The target is an HPt domain-containing protein from Planctomycetota.

Target sequence: MTATTVATGPIYSTFGDDPDMGELVDMFVGEIPDRIAALEAQFAEGDLTRLGQTAHQLKGAAGSYGFPCVTPVAARVEAAAKGNEPEDRVREALDELVAMCGRMRAGAGQ

Starting antibody Fv, numbered sequentially along each chain: VH: EVQLVESGGGLVQPGGSLRLSCAASGFTRSSYVMHWVRQAPGKGLEWVASIFTINGNTYYADSVKGRFTISADTSKNTAYLQMNSLRAEDTAVYYCARNDLSSKGALAFAYWGQGTLVTVSS VL: DIQMTQSPSSLSASVGDRVTITCRASQSIFGYLAWYQQKPGKAPKLLIYSADTLESGVPSRFSGSRSGTDFTLTISSLQPEDFATYYCQQSDLFDPEAWTFGQGTKVEIK

The two are predicted to dock like this:
Amino acid sequence: MTATTVATGPIYSTFGDDPDMGELVDMFVGEIPDRIAALEAQFAEGDLTRLGQTAHQLKGAAGSYGFPCVTPVAARVEAAAKGNEPEDRVREALDELVAMCGRMRAGAGQ
Amino acid sequence: EVQLVESGGGLVQPGGSLRLSCAASGFTRSSYVMHWVRQAPGKGLEWVASIFTINGNTYYADSVKGRFTISADTSKNTAYLQMNSLRAEDTAVYYCARNDLSSKGALAFAYWGQGTLVTVSS
Amino acid sequence: DIQMTQSPSSLSASVGDRVTITCRASQSIFGYLAWYQQKPGKAPKLLIYSADTLESGVPSRFSGSRSGTDFTLTISSLQPEDFATYYCQQSDLFDPEAWTFGQGTKVEIK
Repeated sequence: MTATTVATGPIYSTFGDDPDMGELVDMFVGEIPDRIAALEAQFAEGDLTRLGQTAHQLKGAAGSYGFPCVTPVAARVEAAAKGNEPEDRVREALDELVAMCGRMRAGAGQ
Repeated sequence: EVQLVESGGGLVQPGGSLRLSCAASGFTRSSYVMHWVRQAPGKGLEWVASIFTINGNTYYADSVKGRFTISADTSKNTAYLQMNSLRAEDTAVYYCARNDLSSKGALAFAYWGQGTLVTVSS
Repeated sequence: DIQMTQSPSSLSASVGDRVTITCRASQSIFGYLAWYQQKPGKAPKLLIYSADTLESGVPSRFSGSRSGTDFTLTISSLQPEDFATYYCQQSDLFDPEAWTFGQGTKVEIK
């Protein structure tokens, strides 16, 4: 896990140079906006069970596609949702995840 | 031409062990996802295990966790399924299958072997 | 966990008939759905991926569609070589343990 910084730049997959994993990484990053939309909708509906499930899936998958920095942030959303934490605590965790996911990019970088 | 060929099936007693092999040929990719799928006589398809060769991550169906181990030797283009503590319900044709990572169908099992029969019986 | 309920379990049809097979997911899925054809003694063959996209070399009489959690395989004009068992399969980029097959639909000659 990379230490949290105030960096604003894009986050690339650690597998971005692998010619064989490129399509799976592309598909994963391409699905991120839809997954963020799902998390936001689930939060807005108060569906903490589904919010926790969606966050759990992202937590488990991010490392497999080379985004290990996402794992601890997704874990915080999962824990907050499953623990039935106050709405403002869940919102705060979700904001951090959404911000990090918005930085994700396919490709190798540079 | 792309081929997957399973081997190592046979008759084994309950509690026994067996190792299946899946030899791949005609593939040029160094990273891939390999799966084992089984089919009991007269029954449907059941996913068993997967391996992502890029990082060695493995995944198992609940029915086989703790008893089966999937592995791969990329230098030999071969995947394996080590099956321990076999039970009668493990009797099936075992297929190996592989994704086509060069297309948008990358999650579908585009390539399949012919299958190898495992019979667990006293 | 996600269950795929395939229906019907079997059907009898004549050459030239329109055949429809349905897979229903137990909850909304973010993943991909594939359809496979299997003839006796043979390995499954991929027909359709991503719910509606034909695999290369598959005849155009096969088509797939989605409505919510319902996925449909249609054979517009059944041919003699189409008598087989058909399986759907769910997969999910965000859950590598969610490789779930439907129970199968056997299509038999009437």

All structures and outcomes described here are computed rather than measured, and real binding may differ.

The first trial makes the mutation heavy Y59F in CDR-H2, where the tyrosine hydrogen-bonds to target S64. Predicted binding is essentially unchanged, and the starting design remains the parent, the design on which the next mutation is made. Without the hydroxyl, the ring only grazes target G60 and S64, which suggests that this hydrogen bond contributes little.

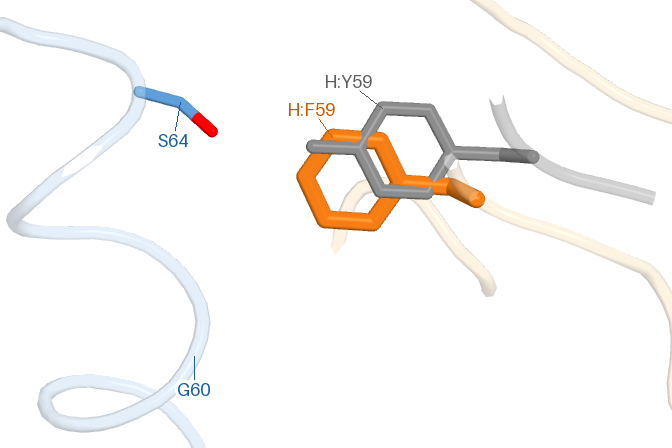
Heavy Y59F beside target G60 and S64, with the old side chain in gray, the new one in orange and target residues in blue. Only one of the repeated predictions is pictured each time, with dashes for its possible hydrogen bonds; the description keeps to bonds found in a majority of the models.

Heavy Y32S+S103K alters a CDR-H1 tyrosine with no lasting target contact and a CDR-H3 serine that brushes target E23. The pair is predicted to boost binding and is carried forward. Heavy S32 makes no lasting contact either, and heavy K103 only skims E23. A lysine may suit this acidic surface, but the contacts do not explain the gain, and neither mutation can be credited alone.

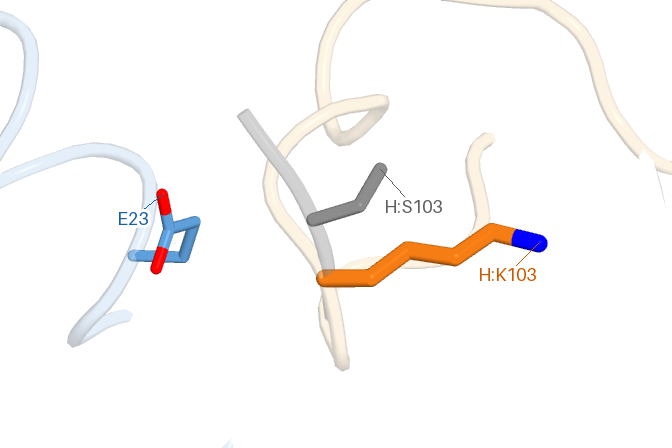
Heavy S103K beside target E23.

Heavy F52I replaces a CDR-H2 ring that rests against target S64 and Y65. The variant ranks lower and is discarded. The isoleucine meets target M21 instead, while heavy S31 loses its backbone hydrogen bond to target D20 and heavy A106 leaves target L24. A shorter, branched side chain probably cannot cover the same surface as the flat ring.

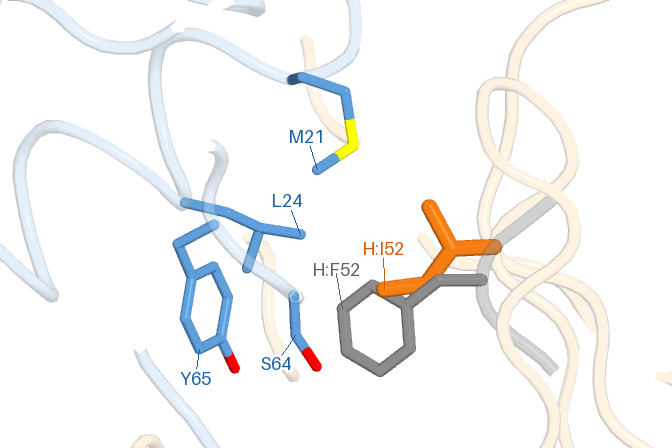
Heavy F52I with target M21, L24, S64 and Y65.

In CDR-L3, light P96L changes a proline that makes no consistent contact with the target. This design is predicted to bind more tightly and becomes the parent. The leucine lies against target A61 and Y65, and light D95 now reaches target Q57, although heavy L107 loses target M27. The likely benefit is the burial of a nonpolar patch that proline left unused.

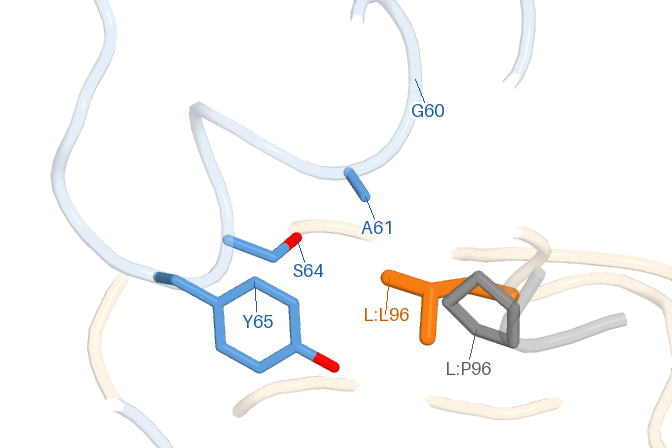
Light P96L with target G60, A61, S64 and Y65.

Light F30D exchanges a CDR-L1 phenylalanine that leans on target R35. The ranking hardly moves, and the parent stays. The aspartate forms no salt bridge with R35 and sits near the like charge of target E31. Since even this is tolerated, the position seems to bear little of the interface.

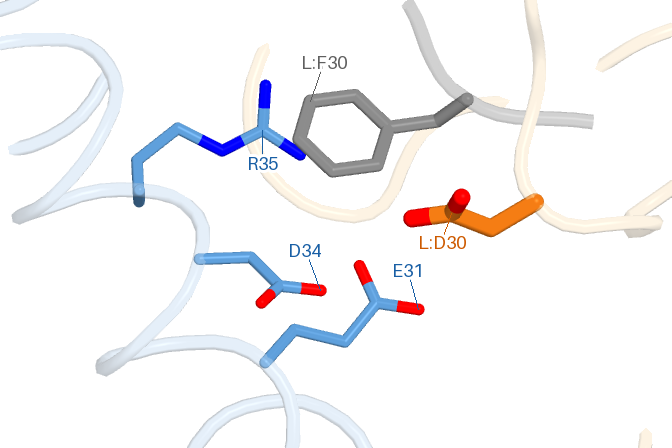
Light F30D near target E31, D34 and R35.

Light L96K substitutes lysine for the leucine that covers target A61 and Y65. It is predicted to diminish binding sharply, so leucine is retained. The lysine touches target S64 and Y65, but heavy N55, N57 and Y59 lose their hydrogen bonds to target G63, S64 and G60, respectively. A charge with no acidic partner probably fits this patch poorly and disturbs the neighbouring CDR-H2.

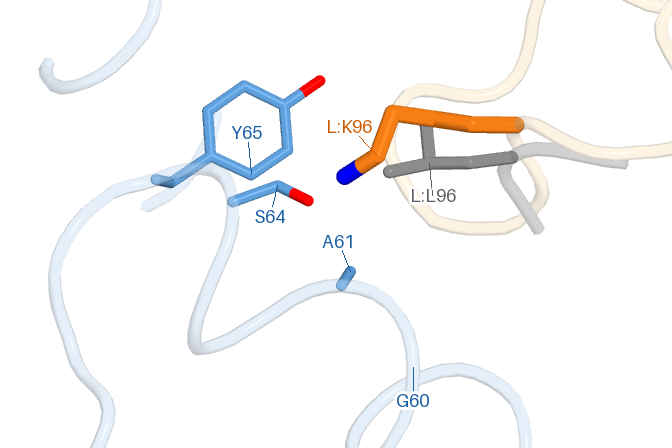
Light L96K with target G60, A61, S64 and Y65.

Light Y32E removes a CDR-L1 tyrosine that contacts target M27 and E31 and hydrogen-bonds to the latter. The variant ranks level with the parent and is not adopted. The glutamate has no stable target contact, so the tyrosine's interactions appear dispensable despite looking well matched.

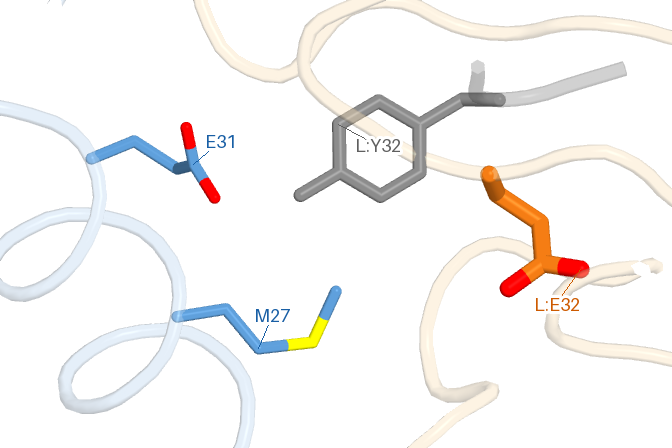
Light Y32E near target M27 and E31.

The next trial combines heavy S31Q with light L93V. The CDR-H1 serine hydrogen-bonds to target D18 and touches D20, while the CDR-L3 leucine sits against target M27, E31 and Y65, its backbone hydrogen-bonded to Y65. The combination is predicted to bind more weakly and is dropped. Heavy Q31 stays on D20, with a backbone hydrogen bond, but loses D18. Light V93 keeps the leucine's partners and adds target F28. Either the lost bond or the shorter nonpolar side chain could be responsible.

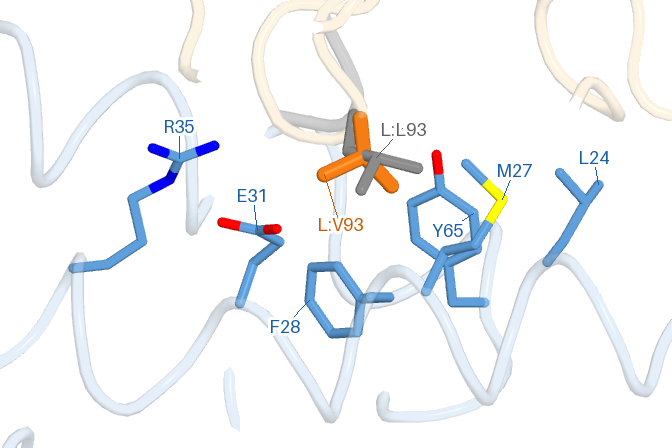
Light L93V with target L24, M27, F28, E31, R35 and Y65.

Light L93D changes that same leucine alone, where it meets target M27, E31 and Y65. The design ranks lower, and the parent stands. The aspartate keeps M27 and the backbone bond to Y65 and gains a salt bridge to target R35, but lies close to the negative E31. The salt bridge apparently cannot repay that repulsion and the cost of placing a polar group among nonpolar residues.

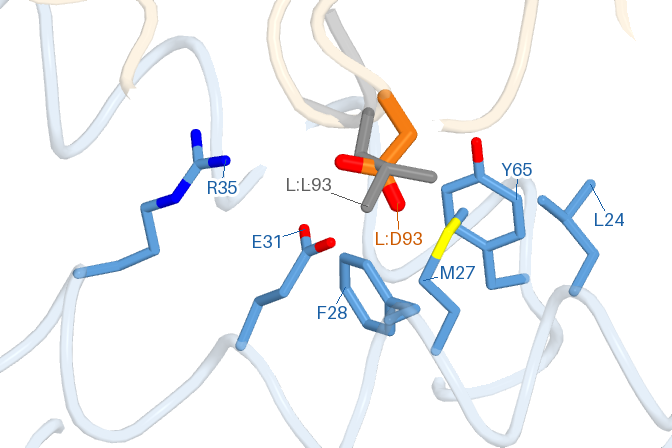
Light L93D with target L24, M27, F28, E31, R35 and Y65.

Heavy N57D converts a CDR-H2 asparagine that hydrogen-bonds to target S64 into its acidic counterpart. The mutation is predicted to boost binding and joins the parent. The aspartate nestles against S64 and bonds to both its side chain and its backbone, and heavy L107 regains target M27. A carboxylate is a good hydrogen-bond acceptor, which may help at this site.

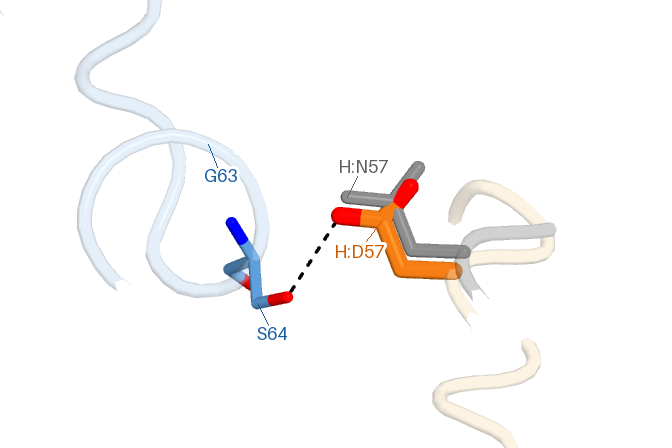
Heavy N57D beside target G63 and S64.

Heavy V33F+F52Y enlarges a CDR-H1 valine that grazes target L24 and adds a hydroxyl to the ring lying on target M21, S64 and Y65. The pair ranks far lower and is set aside. Heavy F33 finds no lasting contact, and heavy Y52 bonds to the backbone of S64 but leaves Y65. Hydrogen bonds from heavy S31 to target D18 and from heavy N55 to target G63 also disappear. Crowding is plausible, though the two mutations cannot be separated here.

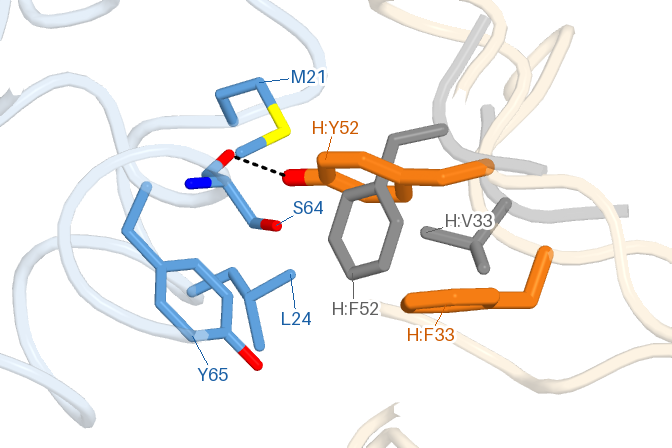
Heavy V33F+F52Y with target M21, L24, S64 and Y65.

Heavy V33Y alters only the valine at the edge of target L24. It is predicted to bind much more weakly, and valine stays. The tyrosine makes just glancing contact with target L24 and Y65, while heavy S31, F52 and N55 lose contacts with target D18, Y65 and F15, respectively. Both designs with a ring here fare badly, suggesting that bulk at this position displaces the surrounding loops.

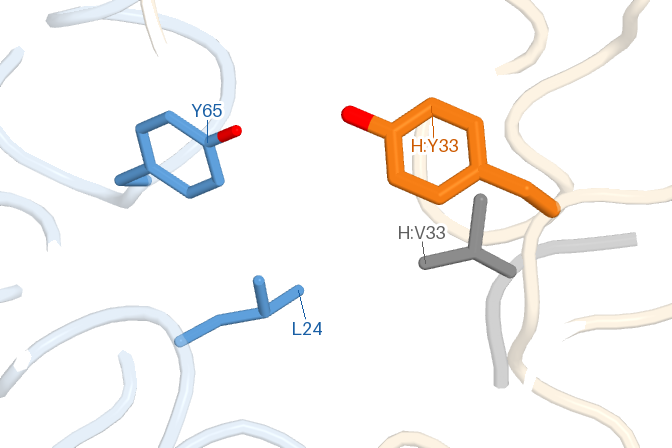
Heavy V33Y near target L24 and Y65.

In CDR-H3, heavy K104F replaces a lysine that rests on target E23 and forms a salt bridge with it. Predicted binding is about the same, and the parent is kept. The phenylalanine scarcely reaches E23. The salt bridge thus seems to be worth little, perhaps because water competes for it.

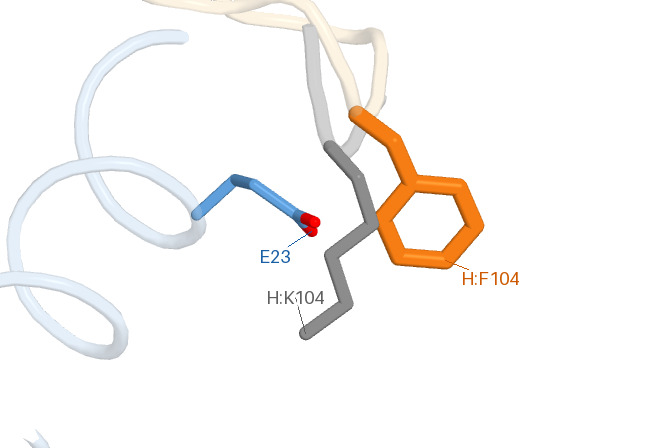
Heavy K104F beside target E23.

Heavy I54Y together with light L93W places aromatic rings at two sites: the CDR-H2 isoleucine on target F15, D18 and M21, and the leucine on target M27, E31 and Y65. The design ties with the parent and is not taken forward. Heavy Y54 keeps F15 and M21 and bonds to the backbone of target S64. Light W93 spreads over target L24, M27, F28 and Y65, retaining the backbone bond. Both sites seem able to hold larger hydrophobic groups, although a gain at one could mask a loss at the other.

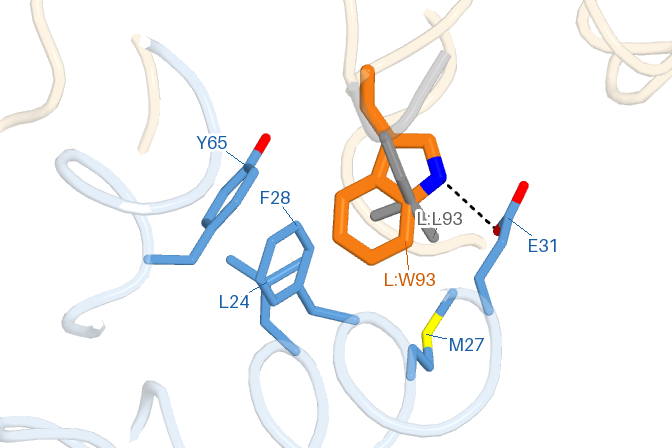
Light L93W with target L24, M27, F28, E31 and Y65.

Light L93Q puts a neutral amide in place of the leucine contacting target M27, E31 and Y65. Predicted binding falls steeply, so the leucine remains. The glutamine touches target M27 and F28, bonds to the backbone of M27 and keeps its backbone bond to Y65, but heavy N55 and D57 lose their bonds to the backbone of target G63 and S64. Read alongside the aspartate, this suggests that the site disfavors polar side chains, charged or not.

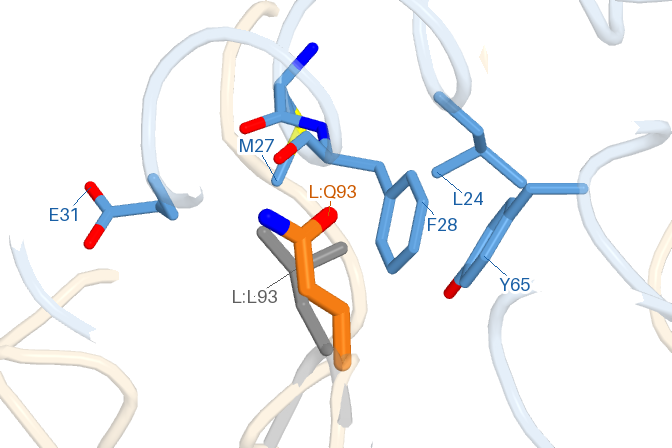
Light L93Q with target L24, M27, F28, E31 and Y65.

Light I29E changes a CDR-L1 isoleucine that has no persistent contact with the target. The variant ranks higher and becomes the parent. The glutamate does not engage the target either, while heavy F52 loses target Y65 and light F30 loses target E31. These contacts do not account for the improvement; an indirect effect on loop shape is possible.

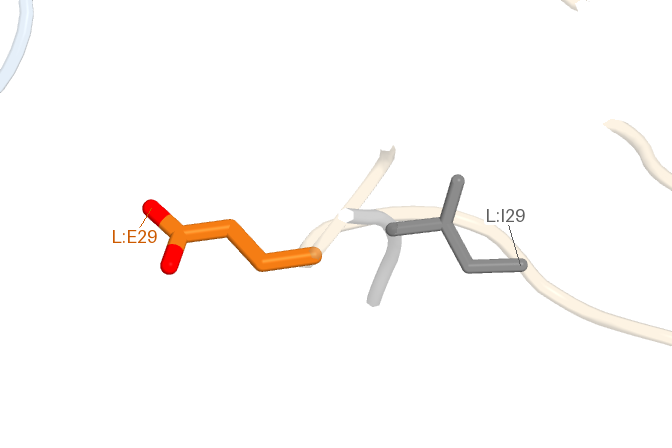
Light I29E, with no target residue close enough to be drawn.

Heavy D57N restores asparagine where the aspartate bonds to the side chain and backbone of target S64. The reversion ranks about equal, and aspartate is kept. The asparagine holds only the side-chain bond. The aspartate's earlier advantage is therefore uncertain and may depend on the rest of the design.

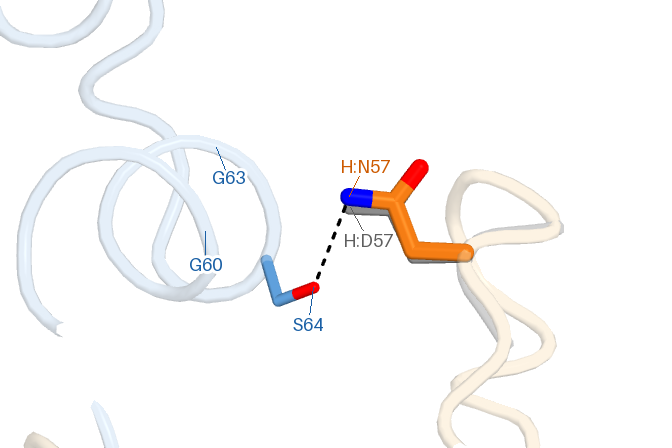
Heavy D57N with target G60, G63 and S64.

The best design carries heavy Y32S+S103K+N57D and light I29E+P96L. It ranks far higher than the start, and its interface is modelled with confidence.

Final sequence: VH: EVQLVESGGGLVQPGGSLRLSCAASGFTRSSSVMHWVRQAPGKGLEWVASIFTINGDTYYADSVKGRFTISADTSKNTAYLQMNSLRAEDTAVYYCARNDLSKKGALAFAYWGQGTLVTVSS VL: DIQMTQSPSSLSASVGDRVTITCRASQSEFGYLAWYQQKPGKAPKLLIYSADTLESGVPSRFSGSRSGTDFTLTISSLQPEDFATYYCQQSDLFDLEAWTFGQGTKVEIK

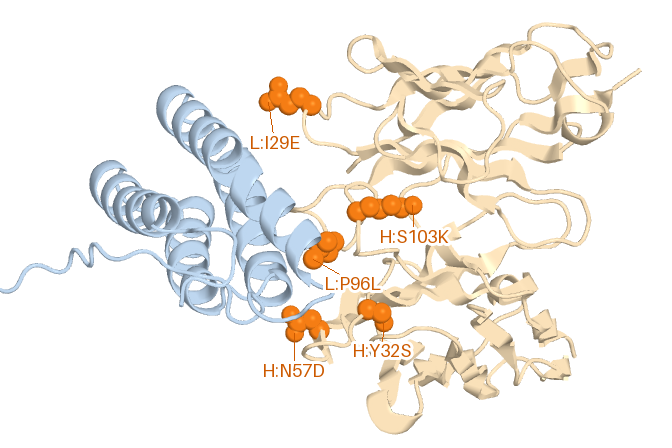
The final complex, with the target in pale blue, the binder in pale orange and side chains that differ from the start as orange spheres.

Against this target, the predictions favor nonpolar side chains in CDR-L3: leucine at light 93 against target M27 and Y65, and at light 96 against target A61 and Y65. Light F94 lies on target F28, I32 and L58, heavy L101, A106 and L107 on target L24, and heavy I54 on target F15 and M21, though none of these is varied alone. In CDR-H2, the predictions favor phenylalanine over isoleucine at heavy 52, and aspartate, or perhaps equally asparagine, at heavy 57 to bond with target S64. Heavy R29 and S31 supply polar partners for target D20 and D18, with their individual worth unresolved.

Light 30 and 32 and heavy 59 and 104 tolerate the substitutions tried, while the mutations at light 29 and heavy 32 and 103 accompany predicted gains without a clear contact to explain them. The changes to avoid are polar side chains at light 93, lysine at light 96 and aromatic bulk at heavy 33, where the small valine is preferred.